Binder design against a DUF7716 domain-containing protein from Shewanella

Target sequence: MHKSQPNCCKNNHETSTRPNMRDLSDAEIDAFEDGLGRSDYGYLLNTDQIEDVIANLKQQKAQPSEQELLEAIIFYYERDAFIDI

Starting minibinder: PPPIYYFNLEGSDADIRIFANSKEGKIYLIIKKDDEVEIYEFDESDLKLAIRAAIYLLEGKEIKQ

Modelled complex:
Amino acid sequence: MHKSQPNCCKNNHETSTRPNMRDLSDAEIDAFEDGLGRSDYGYLLNTDQIEDVIANLKQQKAQPSEQELLEAIIFYYERDAFIDI
Amino acid sequence: PPPIYYFNLEGSDADIRIFANSKEGKIYLIIKKDDEVEIYEFDESDLKLAIRAAIYLLEGKEIKQ
């Protein structure tokens, strides 16, 4: 799939993967989310869950790296539990 | 290394939701901030990229403490 480059003014030195952005109105966004629920889309994660995982990980290591945060969130999603490090 | 994501809506006060559909092989990252919403579509194989994007949006990719 050819990736969209809406920021054509960006320097060529950057290496980026940009997901497709969809421009939707407020009503379309509500319908889109409702449609996801009807189309067997699973609700994976929201802000509260991600913040809870981060807070739990910080109780175990004061300054976890991005990779440690990523692994903790994936563990939470896969295991429905907080990781122990 | 530079960030691998460029989103129009950023900040620790953004509200984020991630949905997935294995039948379609797609993941949607929904970012809400103030009165604005953006929806980004990832292939299912890019789940780690979607989660890293969420970490970036909420934590700024760096440890705060």

All structures and changes in binding described here are computed predictions, not experimental observations.

1. The starting design is the first template, and K48S/E59K is far inferior to it by the score. In the binder's helix, K48 lies against target I74, while E59 touches target I54 and forms a salt bridge with target K58. The variant cannot be placed reliably, so its contacts are unknown. Shortening one side chain and reversing the other's charge could both be costly.

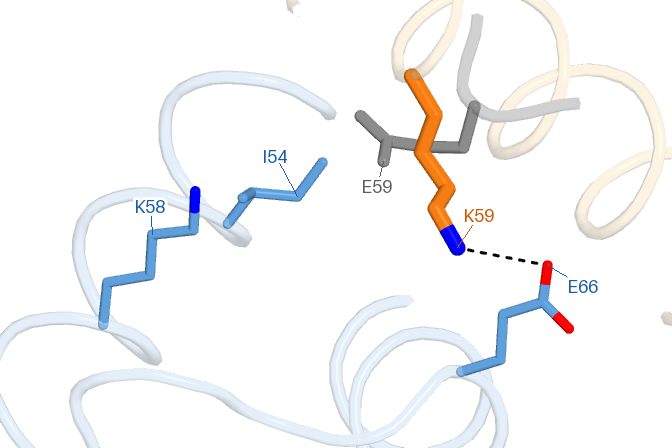
E59K beside target I54, K58 and E66, with the old side chain gray, the new one orange and target residues blue. The close-ups each come from a single predicted structure, whose polar contacts are dashed; the text goes by what most predictions agree on, which may be fewer bonds.

2. K48E/L58M is also far inferior by the score. These helix positions originally meet the target's I74 and its T47 and I50, respectively. No dependable pose emerges to separate the effect of the charge reversal from that of the more flexible methionine.

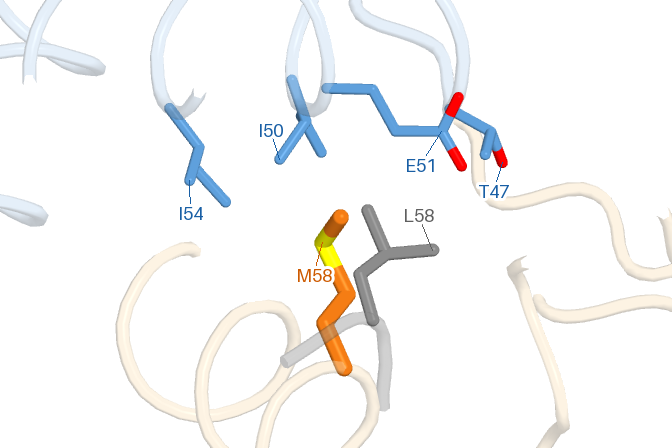
L58M with target T47, I50, E51 and I54.

3. F19W/E41D is superior by the score and becomes the template. On the binder's first strand, tryptophan keeps phenylalanine's contacts with target L36 and Y43, adds Y41 and G42, and hydrogen-bonds to E33. On the third strand, binder D41 still touches target N20 but loses the backbone pairing, and the pose shifts. The larger ring and its NH donor plausibly explain the gain, though neither swap is tested alone.

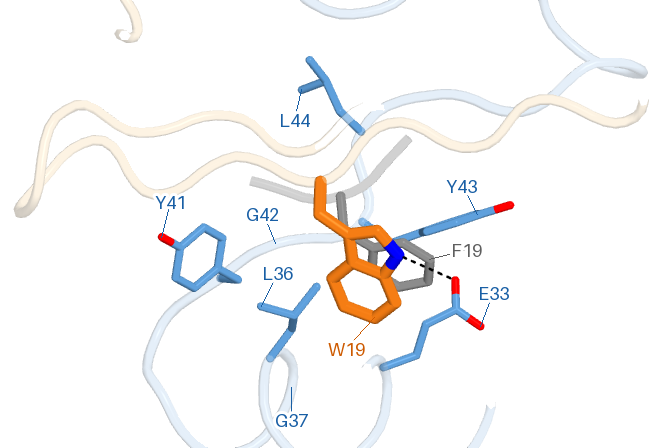
F19W among target E33, L36, Y41, G42 and Y43.

4. By the score, I4T/E24W is inferior to the template. Both swaps lie in binder loops. T4 grazes target N7 and C8, where isoleucine had no lasting partner, and W24 loses a faint contact with target Y41. The binder also moves, parting its Y5 from target T17 and its V37 from target D23, so the cost may be indirect.

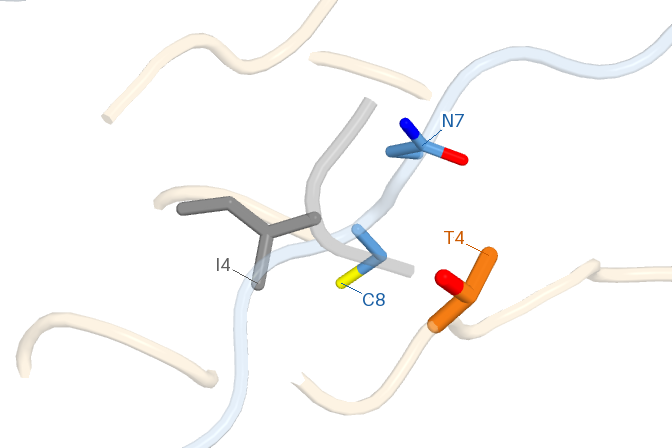
I4T near target N7 and C8, with the old binder overlaid on the new pose.

5. Y56R/L58I proves superior by the score, and both helix swaps carry forward. Y56 had no stable partner, whereas arginine forms a salt bridge with target E66. Isoleucine keeps leucine's contacts with target T47 and I50 and adds E51. The new charge pair, a better fit of the branched side chain, or both may be responsible.

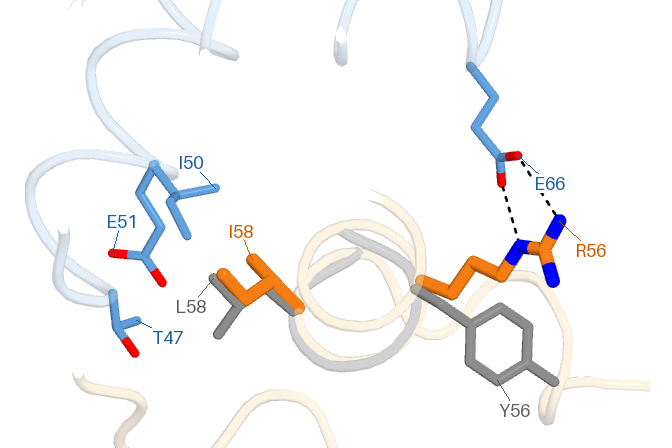
L58I and Y56R with target T47, I50, E51 and E66.

6. A20I/E24N/Y40H/E59K is inferior by the score. On the first strand, I20 keeps its backbone bond to target G42 and reaches L44, while loop residue N24 stays unengaged. On the third strand, Y40 spanned target T17, R18 and P19, but histidine retains only P19. Binder K59 replaces the salt bridge to target K58 with neighboring positive charges. That repulsion and the lost aromatic coverage probably outweigh the added packing.

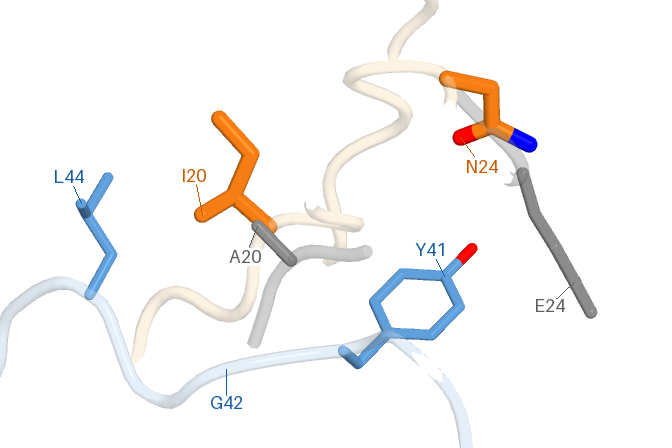
A20I and E24N with target Y41, G42 and L44.

7. The score rates I16F/I58Q far inferior. The backbone of binder I16, on the first strand, hydrogen-bonds to target T47, and binder I58 rests against target T47, I50 and E51. The variant's placement is uncertain. A bulky ring and a polar amide, arriving together around T47, may spoil a compact junction of strand and helix.

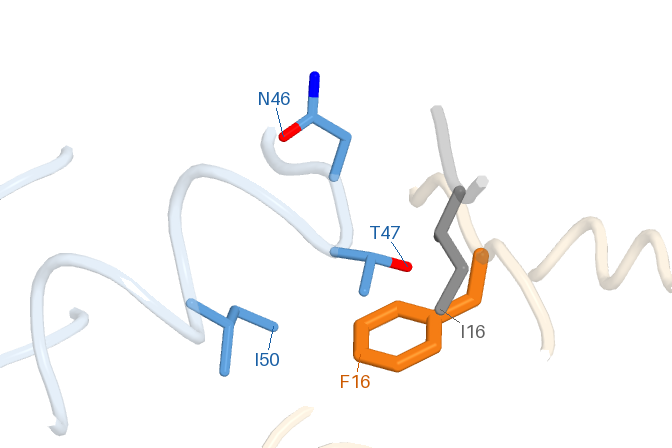
I16F beside target N46, T47 and I50.

8. K26R/Y28V is about level by the score, and the template stands. On the binder's second strand, arginine leans on target Y41 as lysine did, while valine keeps target L36 and Y41 but loses F32. Some third-strand backbone pairing also disappears. The aromatic ring at binder position 28 appears dispensable, at least alongside R26.

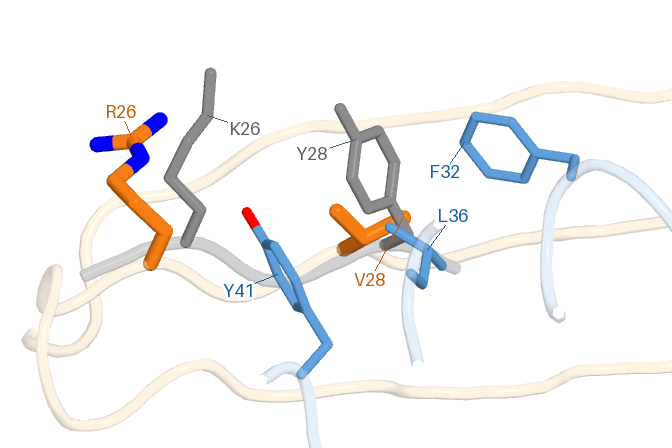
Y28V and K26R with target F32, L36 and Y41.

9. Y5W/K26E/Y28W/I55L comes out inferior by the score. Loop position 5 remains without a stable partner. E26 leaves target Y41 for a salt bridge with R18, which binder W28 also reaches, and helix residue L55 trades target L70 for I54. The pose shifts, breaking the hydrogen bonds from binder W19 to target E33 and from binder N21 to target S39. The new contacts seem to come at the expense of more useful ones.

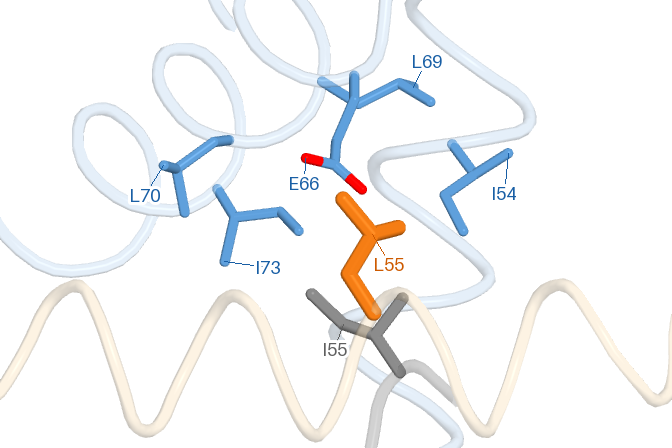
I55L among target I54, E66, L69, L70 and I73.

10. Y28V/A54I roughly ties with the template by the score and is not kept. Valine here preserves tyrosine's contacts with target F32, L36 and Y41. In the binder's helix, isoleucine settles against target I50, which alanine only brushed. Any benefit may be offset by binder V37 losing its backbone bond to target D23.

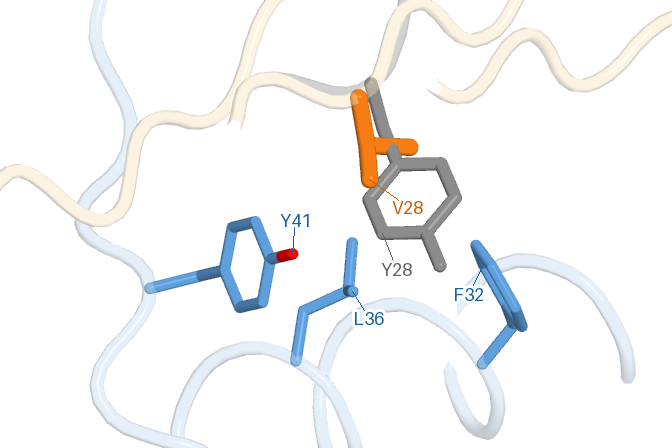
Y28V beside target F32, L36 and Y41.

11. W19Y/N21R/Y28R/L47I is inferior by a wide margin in the score. In a shifted pose, Y19 loses target E33, G42 and Y43, and first-strand neighbor R21 loses asparagine's hydrogen bond to the target's S39 backbone. R28 gives up target F32 and L36, and helix residue I47 keeps target Y77 but not L44. Every swap thins the interface, and charged arginine seems a poor match for the nonpolar F32 and L36.

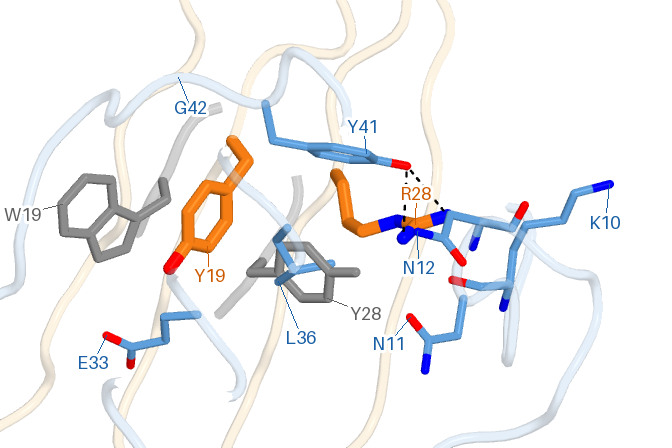
W19Y and Y28R with target residues including E33, L36, Y41 and G42.

12. Y5F/K26R/Y28V/A54I is superior by the score and becomes the template. Loop residue F5, like the tyrosine, has no persistent contact in this model. R26 retains target Y41, and V28 retains target F32, L36 and Y41. Binder I54 fits against target I50, while binder I58 gains target I54. Fuller helix packing may help, but trial 10 shows it without a gain. Only Y5F is new, and the contacts do not reveal whether it or the combination matters.

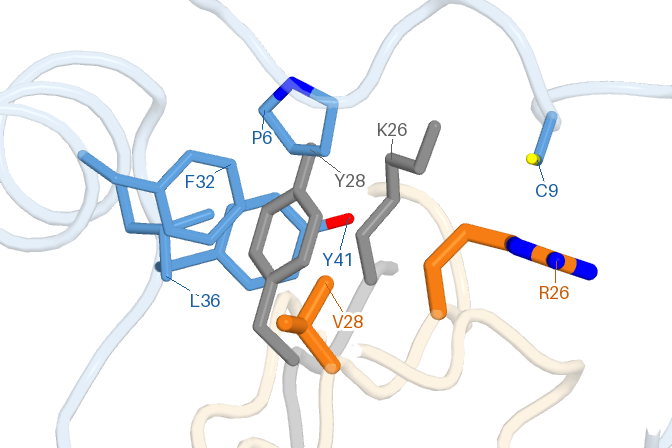
Y28V and K26R with target P6, C9, F32, L36 and Y41.

13. With G60L/I63A, the design is superior by the score, and both swaps join the template. Neither helix position holds onto the target before or after. Nearby, however, binder E62 gains a salt bridge with target K58. Leucine and alanine favor helices more than the residues they replace, so a steadier helix end is a plausible cause.

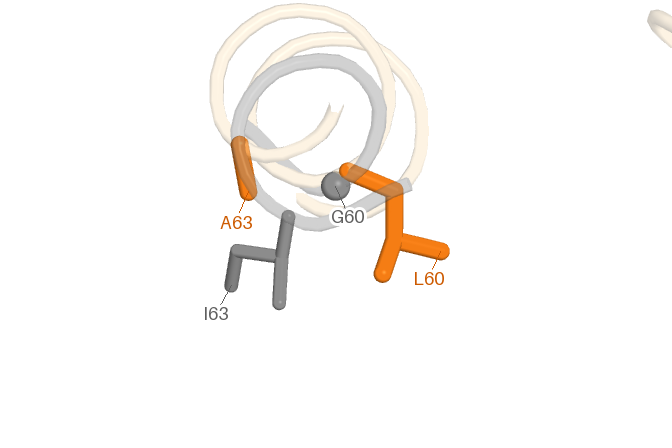
I63A and G60L, with no target residue near enough to draw.

14. I4F/D15E/I16L/I54E is far inferior by the score. F4 loses the loop's backbone pairing with target T15, while first-strand E15 and L16 engage target T47 much as before. Binder E54 gains hydrogen bonds to T47 but sets a carboxylate against the target's nonpolar I50. Partly burying that charge may cost more than the bonds repay, and binder I39 also loses its backbone bond to target N20.

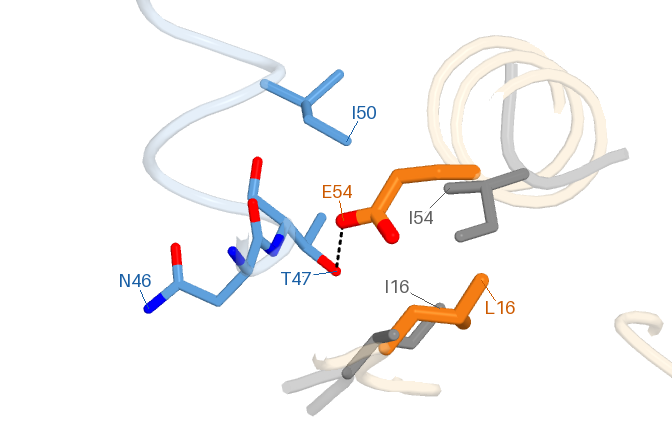
I16L and I54E with target N46, T47 and I50.

15. By the score, F5Y/I30P/E36H/K48E is far inferior. Y5 loses the contact that F5 now makes with target T17, third-strand H36 meets target M21, and E48 keeps lysine's contacts with target L70 and I74. P30 retains target F32 but loses E33. Proline lacks a backbone NH and could distort the binder's second strand, though the other swaps may share the cost.

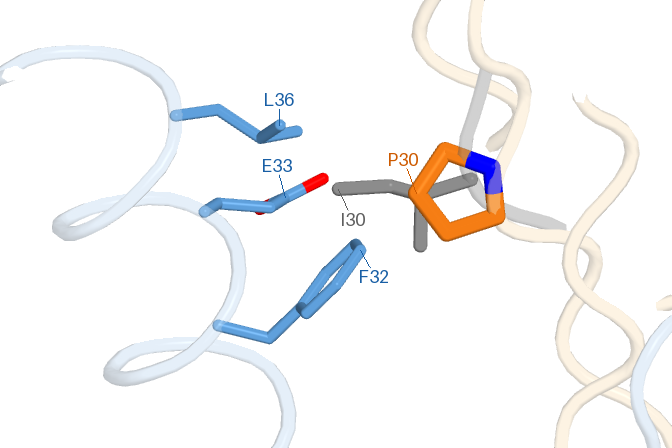
I30P beside target F32, E33 and L36.

16. W19R/I30L/D35K/R52H is likewise far inferior by the score. R19 forms a salt bridge with target E33 but loses Y43, L30 loses target E33, and loop position 35 remains marginal. In the helix, histidine still touches target E66 but forfeits arginine's salt bridge to it, along with the hydrogen bond to Q67 and the contact with L70. The new charge pair apparently cannot compensate.

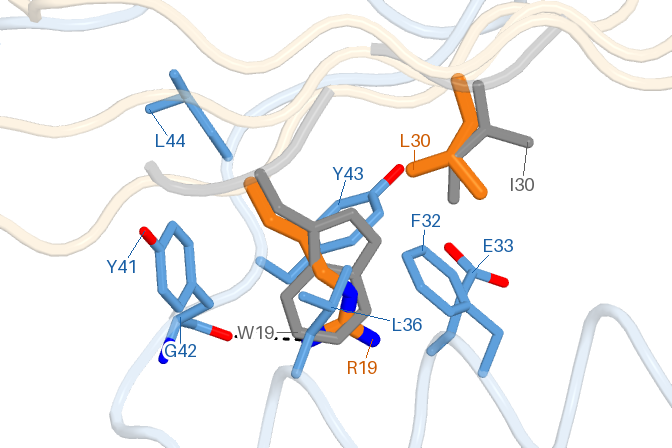
W19R and I30L with target residues including F32, E33, L36 and Y43.

17. N8P/K64L leaves the score essentially unchanged and is not adopted. Neither the binder's loop position 8 nor its helix position 64 has a lasting target partner in either form, which may explain their tolerance.

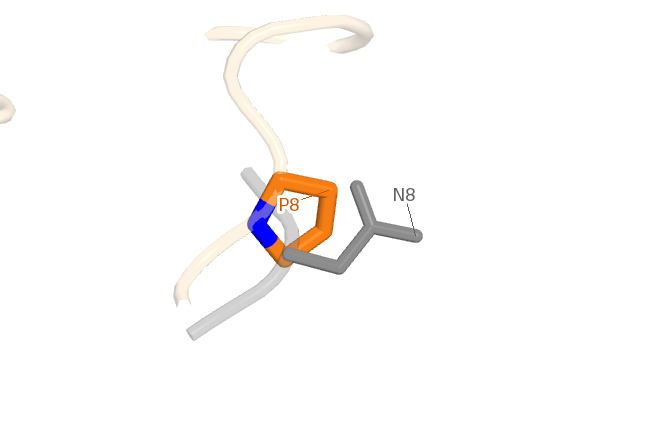
N8P, with no target residue within drawing distance.

18. W19T/I39F rates far inferior by the score. In the template, W19 covers target E33, L36 and Y41 through Y43, while third-strand I39 pairs with target N20 and touches R22 and F32. The variant yields no trustworthy pose. Threonine is probably too small to replace the indole ring, and phenylalanine may crowd its site.

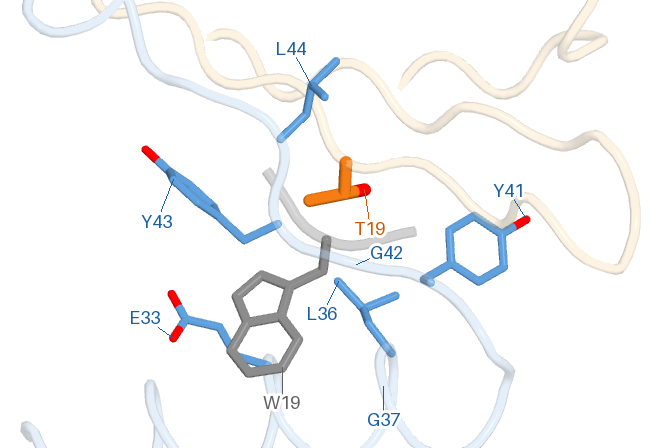
W19T among target E33, L36, Y41, G42 and Y43.

19. The score places I18R/I51F as far inferior. First-strand I18 pairs with and lies against target L44 and L45, and helix residue I51 nestles against target L70 and I73. The new complex is too uncertain to read, but a charge and a bulky ring may both be hard to fit on these nonpolar surfaces.

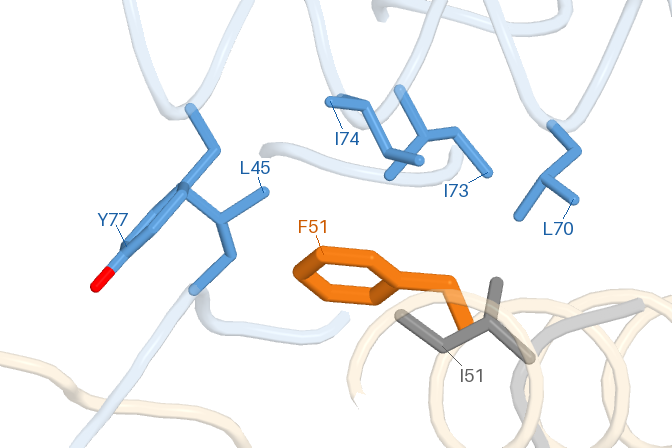
I51F with target L45, L70, I73, I74 and Y77.

The best design is the template from trial 13, far superior to the start in predicted binding and with a confidently modelled interface. It carries Y5F/F19W/K26R/Y28V/E41D/A54I/Y56R/L58I/G60L/I63A.

Final sequence: PPPIFYFNLEGSDADIRIWANSKEGRIVLIIKKDDEVEIYDFDESDLKLAIRAIIRLIELKEAKQ

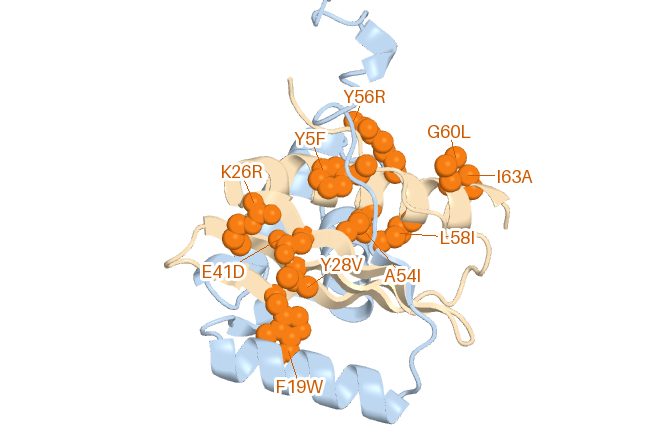
The final complex, with the target pale blue, the binder pale orange and side chains changed from the start as orange spheres.

The predictions favor a binder that pairs backbones with two target strands: binder residues 16, 18 and 20 along target G42 to T47, and binder residues 37 and 39 with target R22 and N20. Tryptophan is the favored side chain at binder position 19, covering target L36, Y41 and Y43 while hydrogen-bonding to E33. Beside it, binder N21 bonds to target S39, and binder I30, with valine or tyrosine at 28, covers target F32.

Along the binder's helix, the favored pattern is isoleucine at 51, 54, 55 and 58, facing target I50, I54, L69, L70 and I73. Complementary charges border this patch, with arginines at 52 and 56 for target E66 and glutamates at 59 and 62 for target K58. Helix-forming residues may help even without touching the target.

Because the swaps come in groups, the cautions are inferences. The predictions disfavor designs with charge at binder positions 18, 28 or 54, phenylalanine at 16, 39 or 51, proline in the second strand, lysine facing target K58, or a replacement for binder W19, K48 or R52.